Q: The target is deoxyribose-phosphate aldolase from Microcystis aeruginosa: MAITDSDLDLAQYIDHSLLIPTATSEQLEAYCQQAEQYRFPTVCVYPAAVKQAVQLLHGKKTLVSTVIGFPAGATTSAVKRYEALEAVDNGAKELDVVINLGWLKDGKSEQLFQEIASICQETGQTVKAILETSQLTDTEKRLAAEICMDAGVSYLKTSTGWFGGATVSDVKFLKEISKGRVGIKASGGIRTLEQAIALIRAGATRLGTSRGVDLVRQQKAAFEE

The starting design is a 94-residue minibinder: DLEDFLRRHARHRDEILRLERRALRRLRRRYGDDFGGDSVLERFRRYRRFMEDEYDRYGRDILSDKEFNRLMYLIYEAMKDNGLSAEEVVRRVA

Co-folded model of the target and the binder:
């Protein structure tokens, strides 16, 4: 199987994501159980589900990640800050924060910086800045990435999944910009093992996907030849 | 604040200040005495670039990435709130 790397532990890259607006408690329970069974680093859920996810994972190694200002990034800085602090108070350990894309395109770099920096500093948790790279020029991707790194994010994340997904070229570009100083999370439309492996080889250190179980099963089947 | 941060890291205070002084010397060599930049953020980003280089080479045994980012934010905040250069901020806590 030429598409698998036999030394790659795919499960350790996966933020197992349940980000459909119709998600039920039963689905959340299933996702948490899967993440524990397959040893994914996180489940990624909407803020309203954080408390339940944390309770379901009590005493387990899997962490809860949530999304902030998602998917539009266009809520006010005060609302994003409150949402982030509340999620951390409820037990979230990682925060996937959508940047204000309008501010980026208007060149309002100080507003963008201050919003992200305050979330990083006030929560003290891992922050992944969602750049929505499919909506940006290369100049805008570089500016957004640099501002977010300067603000103290732990990851640059490509996509919400609502406006296009990760590409190998965008992951490579973010890796070039970051020079290994932060992690890179690829998300949106990751459906096959081949896509997942290509994104990791391009420099992704996390993958956001709802299909984590399927991806790991595909890898195990290919390896057990 | 910045003084509280340095107090909490008292065992490494001298090393932290050495990183900052080296970054400032290189910044001044690159941009001259005024450090350039049209805004507080631009001046801070220039300083942060040189601090990142010092941190990568000499600082990872002293500060975690989160502690480094906290230090950088406190310097930015002091620059913004007081209208100071990075050099003036560092001088005040040395």
């Amino acid at each position: 199987m030429a598409i698998t790397d036999s030394d790659l532990d795919l499960a350790q890259y996966i933020d197992h994501s349940l980000l459909i607006p119709t998600a039920t408690s039963e689905q959340l329970e299933a996702y948490c159980q899967q993440a524990e069974q397959y040893r994914f680093p996180t489940v990624c859920v909407y803020p309203a589900a954080v408390k339940q996810a944390v309770q379901l994972l009590h005493g387990k190694k899997t962490l809860v990640s949530t999304v902030i200002g998602f998917p539009a990034g266009a809520t006010t800085s005060a609302v994003k800050r409150y949402e982030a602090l509340e999620a951390v108070d409820n037990g979230a350990k990682e925060l996937d924060v959508v940047i204000n894309l309008g501010w980026l395109k208007d060149g309002k770099s100080e507003q963008l910086f201050q919003e992200i920096a305050s979330i990083c500093q006030e929560t003290g948790q891992t922050v992944k800045a969602i750049l929505e790279t499919s909506q940006l020029t290369d100049t805008e991707k570089r500016l957004a990435a640099e501002i977010c790194m300067d603000a103290g994010v732990s990851y640059l994340k490509t996509s919400t999944g609502w406006f296009g997904g990760a590409t190998v070229s965008d992951v490579k570009f973010l890796k070039e910009i970051s020079k290994g100083r932060v992690g890179i999370k690829a998300s949106g439309g990751i459906r096959t093992l081949e896509q997942a492996i290509a994104l990791i080889r391009a420099g992704a250190t996390r993958l956001g996907t709802s299909r984590g179980v399927d991806l790991v099963r595909q890898q195990k089947a290919a390896f057990e030849e | 604040d910045l003084e509280d941060f340095l107090r909490r890291h008292a065992r490494h205070r001298d090393e932290i200040l050495r990183l900052e002084r080296r970054a400032l010397r290189r910044l001044r060599r690159r941009y001259g005495d005024d450090f350039g930049g049209d805004s507080v953020l631009e001046r801070f980003r220039r300083y942060r670039r040189f601090m990142e280089d010092e941190y990568d080479r000499y600082g990872r045994d002293i500060l975690s990435d989160k502690e480094f980012n906290r230090l950088m934010y406190l310097i930015y905040e002091a620059m913004k709130d007081n209208g100071l250069s990075a050099e003036e901020v560092v001088r005040r806590v040395a």

Where do they meet?

A: Binder helices 3 and 4 lie against a mostly helical patch of the target. It includes the aromatic Phe113, the acidic Glu110, Glu146 and Asp150, the polar Gln121, and Arg181 on a loop. Every structure and binding effect here is computed, not measured.

Q: With that design as the baseline, what does Y76I do?

A: Binder Tyr76, in helix 4, rests against target Phe113. The predicted effect is strongly negative, and the variant cannot be placed reliably on the target. A shorter, branched isoleucine probably cannot replace the contact between aromatic rings.

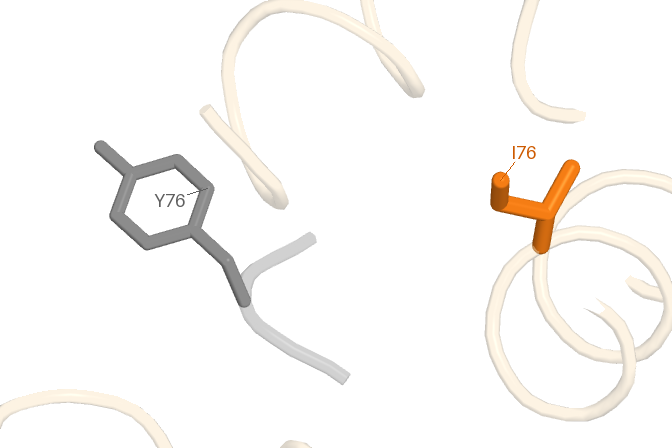
Y76I, with the old binder laid onto the new pose, the old side chain gray and the new orange; target residues, blue in close-ups, are too distant to appear. Only one of the repeated predictions is pictured each time, with dashes for its possible hydrogen bonds; the text counts only contacts that most of the models share.

Q: What about L41I+R45W+R70H?

A: In binder helix 3, Leu41 touches target Ser109, Glu110 and Phe113, and Arg45 forms salt bridges with target Glu146 and Asp150. In helix 4, Arg70 hydrogen-bonds to target Gln121. Predicted affinity falls sharply, and no dependable bound arrangement emerges. Lost charge pairing may contribute, but the blame cannot be assigned to one change.

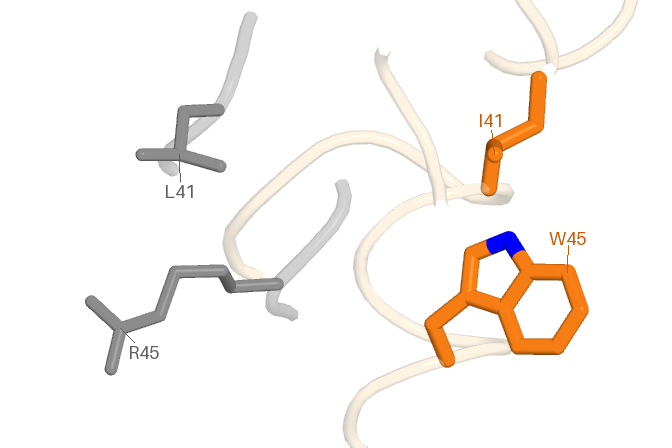
L41I and R45W, with the old binder laid onto the new pose and no target residue near enough to draw.

Q: And L41F on its own?

A: This replaces the same leucine beside target Ser109, Glu110 and Phe113. The modelled interface improves, making this variant the baseline. Phe41 keeps those neighbours and reaches target Ile147, which binder Arg45 now touches too. The larger ring plausibly fills this hydrophobic space more fully.

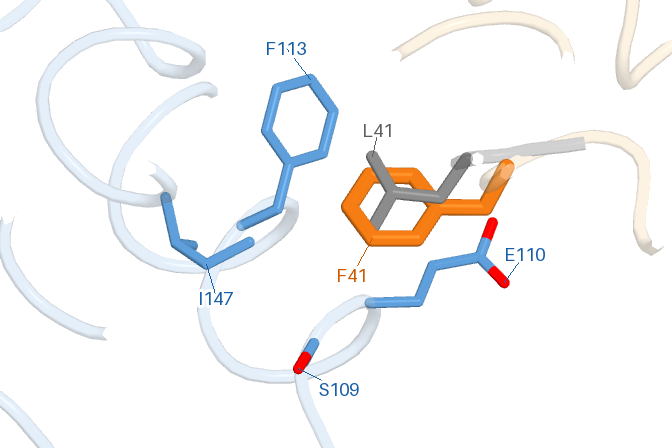
L41F with target Ser109, Glu110, Phe113 and Ile147.

Q: What happens with F44W?

A: Binder Phe44, a turn along helix 3, leans on target Phe113. The change is predicted to boost binding slightly and is carried forward. Trp44 retains that contact and extends to target Asp150, although binder Arg48 loses a hydrogen bond to the Asp150 backbone. The broader ring probably covers a little more surface.

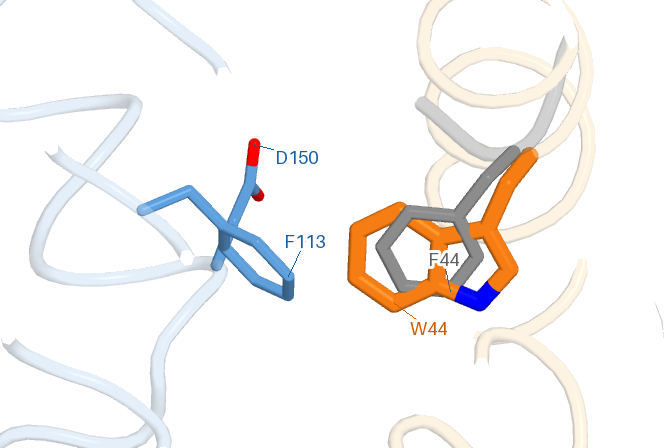
F44W with target Phe113 and Asp150.

Q: How does H9L+E52L+V93A fare?

A: Binder His9, in a loop, and Val93, in helix 5, have no lasting target contact. Glu52, in helix 3, forms a salt bridge with target Arg181 but sits near the like-charged target Asp150. Predicted affinity is about the same, so the baseline stays.

Leu52 lies against Arg181, binder Asp53 picks up a salt bridge to it, and binder Arg48 regains its backbone bond. Binder Arg70 still touches target Gln121 but loses the hydrogen bond. These gains and losses may cancel.

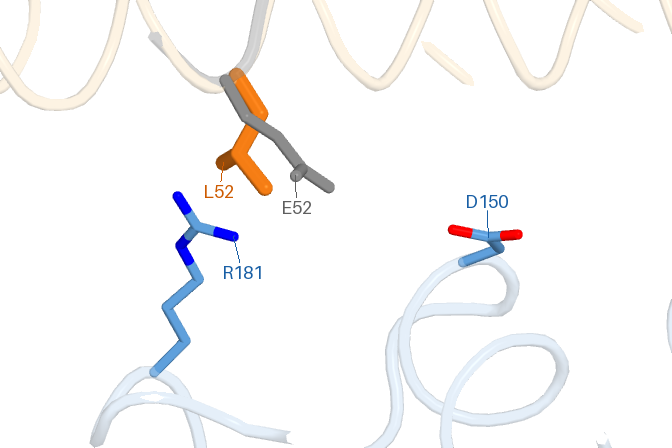
The E52L change of this variant, with target Asp150 and Arg181.

Q: What does E52L do alone?

A: It removes the same glutamate near target Asp150 and Arg181. The predicted effect is neutral, and the change is not kept. Leucine again touches Arg181 and binder Arg48 recovers its backbone bond, while binder Lys66 loses its bond to the backbone of target Gly124. Giving up an attraction and a repulsion together may be an even trade.

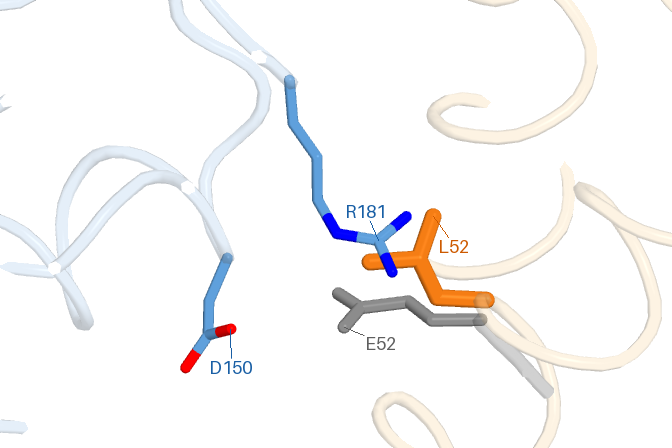
E52L with target Asp150 and Arg181.

Q: And the charge reversal R21E?

A: Binder Arg21, in helix 2, has no regular partner on the target. Predicted affinity hardly moves, leaving the baseline in place. Glu21 finds no partner either. The salt bridge from binder Glu52 to target Arg181 disappears, which suggests it is dispensable.

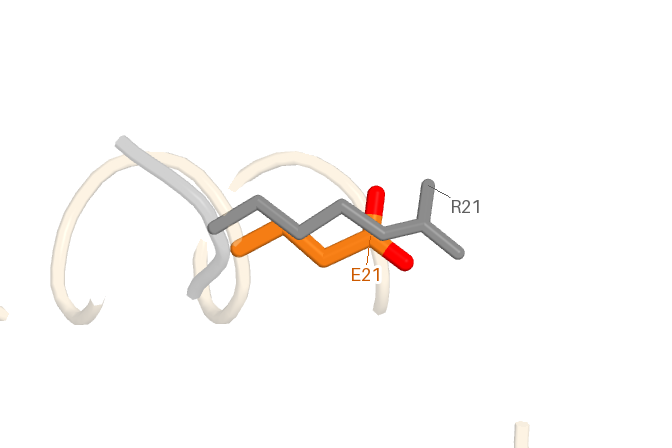
R21E, with no target residue close enough to show.

Q: What about V90L?

A: Binder Val90 sits in helix 5, off the interface. The modelled interface is no better or worse, so valine stays. Leucine also makes no persistent target contact, which may be why its extra bulk matters little.

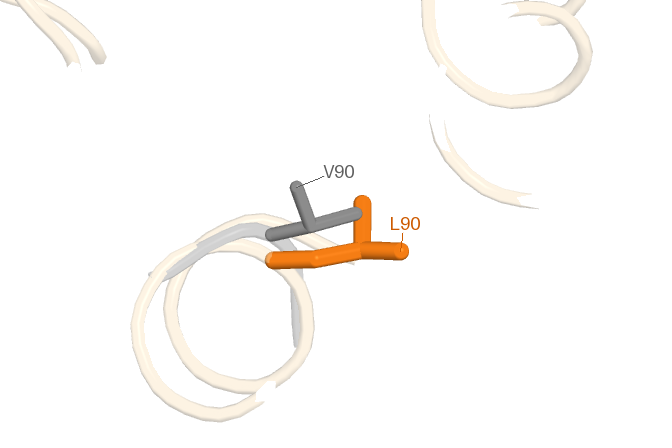
V90L, with no target residue within drawing range.

Q: How does E52D compare with the baseline?

A: It shortens the binder glutamate that pairs with target Arg181 near Asp150. Predicted binding is essentially unchanged, and the baseline holds. Asp52 keeps both the attraction and the repulsion. Binder Arg48 swaps its salt bridge with Asp150 for a backbone bond, binder Arg49 comes near the like-charged Arg181, and binder Phe41 and Arg45 leave target Ile147. The site appears to tolerate this reshuffling.

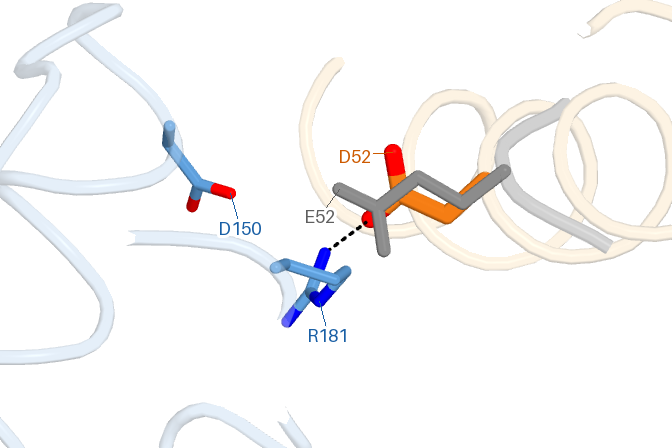
E52D with target Asp150 and Arg181.

Q: What comes of D4R+R46A+V90L?

A: These binder residues lie in helices 1, 3 and 5, and none consistently touches the target. The combination is predicted to stabilize the complex slightly and becomes the baseline. The new side chains stay off the target too. Binder Arg48 regains its bond to the backbone of target Asp150, but that also happens in neutral variants, so the contacts do not explain the gain. V90L alone is neutral, and neither other change is isolated.

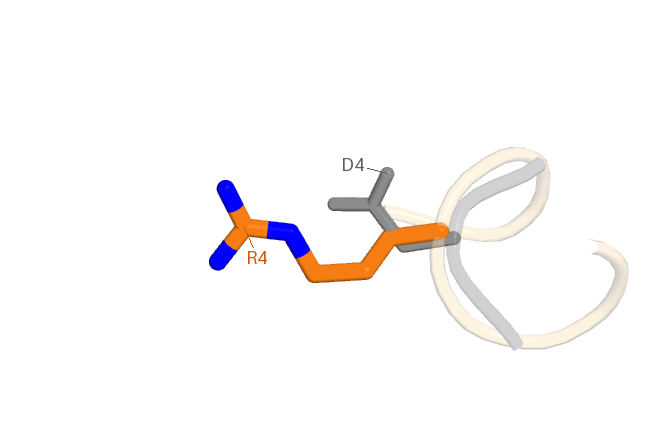
D4R, with no target residue near enough to appear.

Q: What does Y73A do?

A: Binder Tyr73, in helix 4, lies across target Ala117 and Gln121. The modelled interface deteriorates, so tyrosine stays. Ala73 reaches only Gln121, and binder Phe41 and Arg45 lose touch with target Ile147. The ring probably supplies surface of its own and helps seat the neighbouring helix.

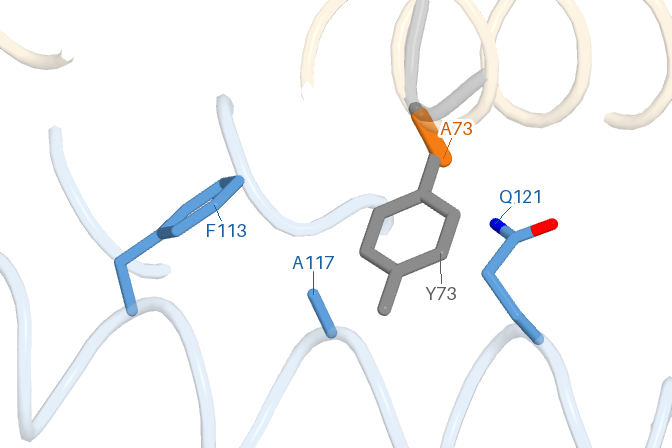
Y73A with target Phe113, Ala117 and Gln121.

Q: And F41H?

A: Binder Phe41 nestles among target Ser109, Glu110, Phe113 and Ile147. Histidine is predicted to diminish binding greatly and is not adopted. It keeps these contacts except Ile147, which binder Arg45 also loses, and the salt bridge from binder Lys80 to target Glu110 breaks. Since E52D sheds the Ile147 contacts without a predicted cost, the likelier problem is a smaller, polar ring in a spot suited to hydrophobic side chains.

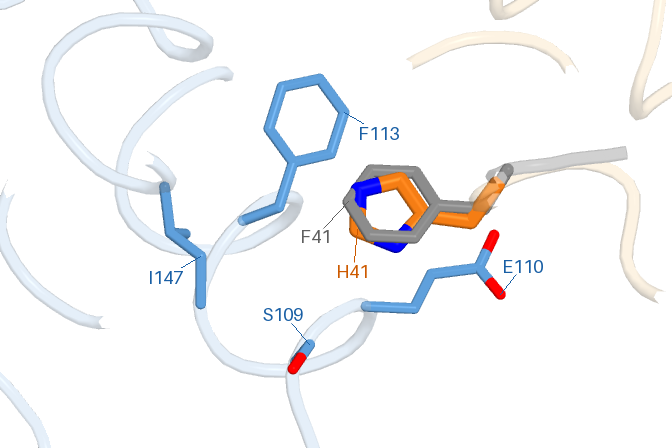
F41H with target Ser109, Glu110, Phe113 and Ile147.

Q: What about E3R+E52D+E77K?

A: Binder Glu3, in helix 1, and Glu77, in helix 4, lack stable target contacts, while Glu52 touches and pairs with target Arg181 near Asp150. Predicted affinity stays level, and the baseline is retained. Arg3 and Lys77 gain no partners, and Asp52 keeps the same charge interactions. Binder Arg48 loses its salt bridge to Asp150, as with E52D alone, apparently at little cost.

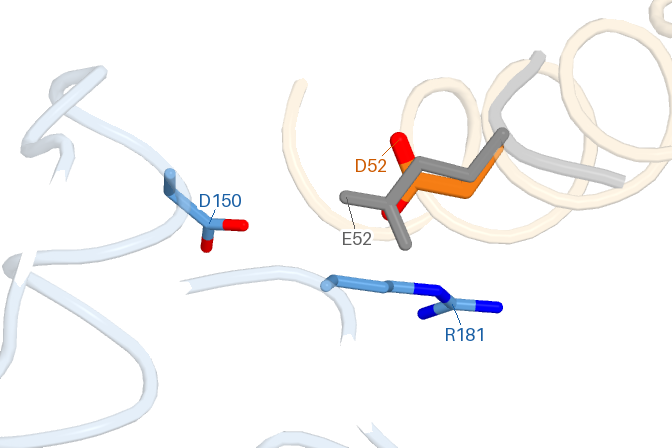
The E52D change of this variant, with target Asp150 and Arg181.

Q: How does R48N+R49H+Y76I turn out?

A: Binder Arg48 and Arg49, in helix 3, form salt bridges with target Asp150, and Arg48 also bonds to its backbone. In this baseline, binder Tyr76 touches target Phe113 and hydrogen-bonds to target Glu110 and Gln114. The variant is predicted to destabilize the complex severely, and its position on the target is uncertain. Y76I, damaging by itself in the starting design, could be explanation enough, so the arginines' share is unknown.

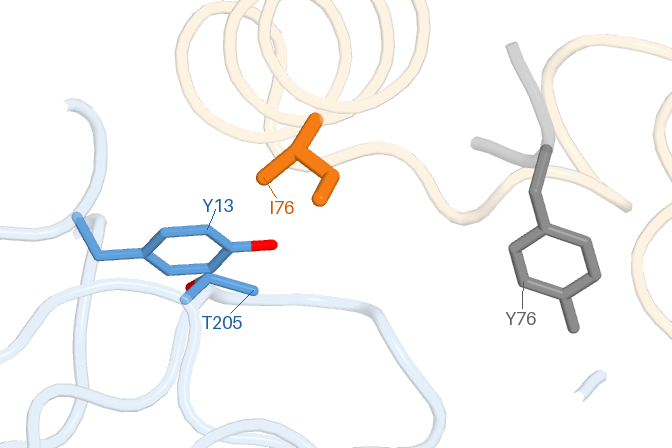
Y76I with target Tyr13 and Thr205, the old binder laid onto the new pose.

Q: And W44F?

A: Binder Trp44 spans target Phe113 and Asp150. With phenylalanine restored, predicted affinity falls, so tryptophan stays. Phe44 touches only Phe113, supporting the idea that the larger ring's reach is useful.

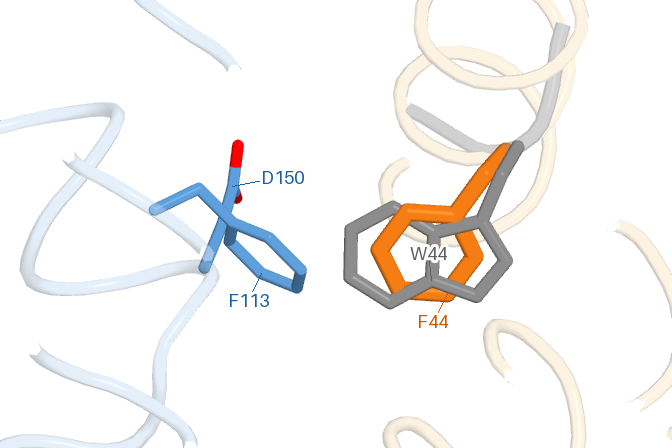
W44F with target Phe113 and Asp150.

Q: Which design is best overall?

A: The one carrying D4R+L41F+F44W+R46A+V90L, whose predicted binding is far better than the starting design's and whose interface is modelled with confidence: DLERFLRRHARHRDEILRLERRALRRLRRRYGDDFGGDSVFERWRAYRRFMEDEYDRYGRDILSDKEFNRLMYLIYEAMKDNGLSAEEVLRRVA

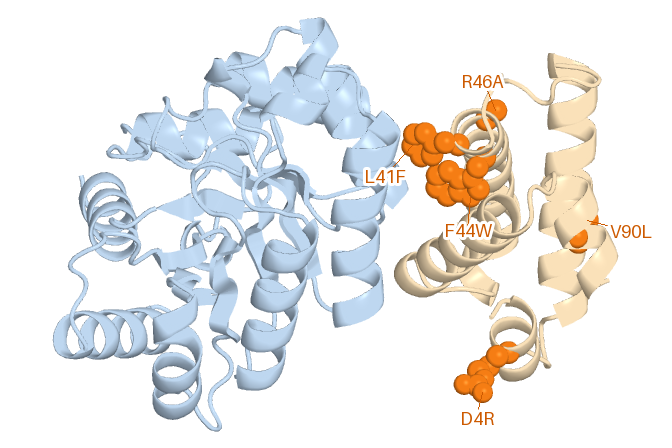
The whole final complex, with the target pale blue, the binder pale orange and the side chains changed by D4R+L41F+F44W+R46A+V90L as orange spheres.

Q: What does this target want from a binder?

A: The predictions favor large aromatic side chains around target Phe113: phenylalanine at binder position 41, tryptophan at 44 and tyrosine at 76, whose hydroxyl can also bond to polar neighbours. They likewise favor tyrosine at 73, covering target Ala117 and Gln121.

Around that core, the best model sets binder Arg45, Arg48 and Arg49 against the target's acidic Glu146 and Asp150 patch, Lys80 against target Glu110, and Arg70 against target Gln121, though no variant isolates their worth. Binder Glu52 and Asp56 face target Arg181, with glutamate, aspartate and leucine serving about equally at 52.

The predictions argue against making the core residues smaller, whether by histidine at 41, phenylalanine at 44, alanine at 73 or isoleucine at 76. Changes away from the interface shift predicted binding slightly at most.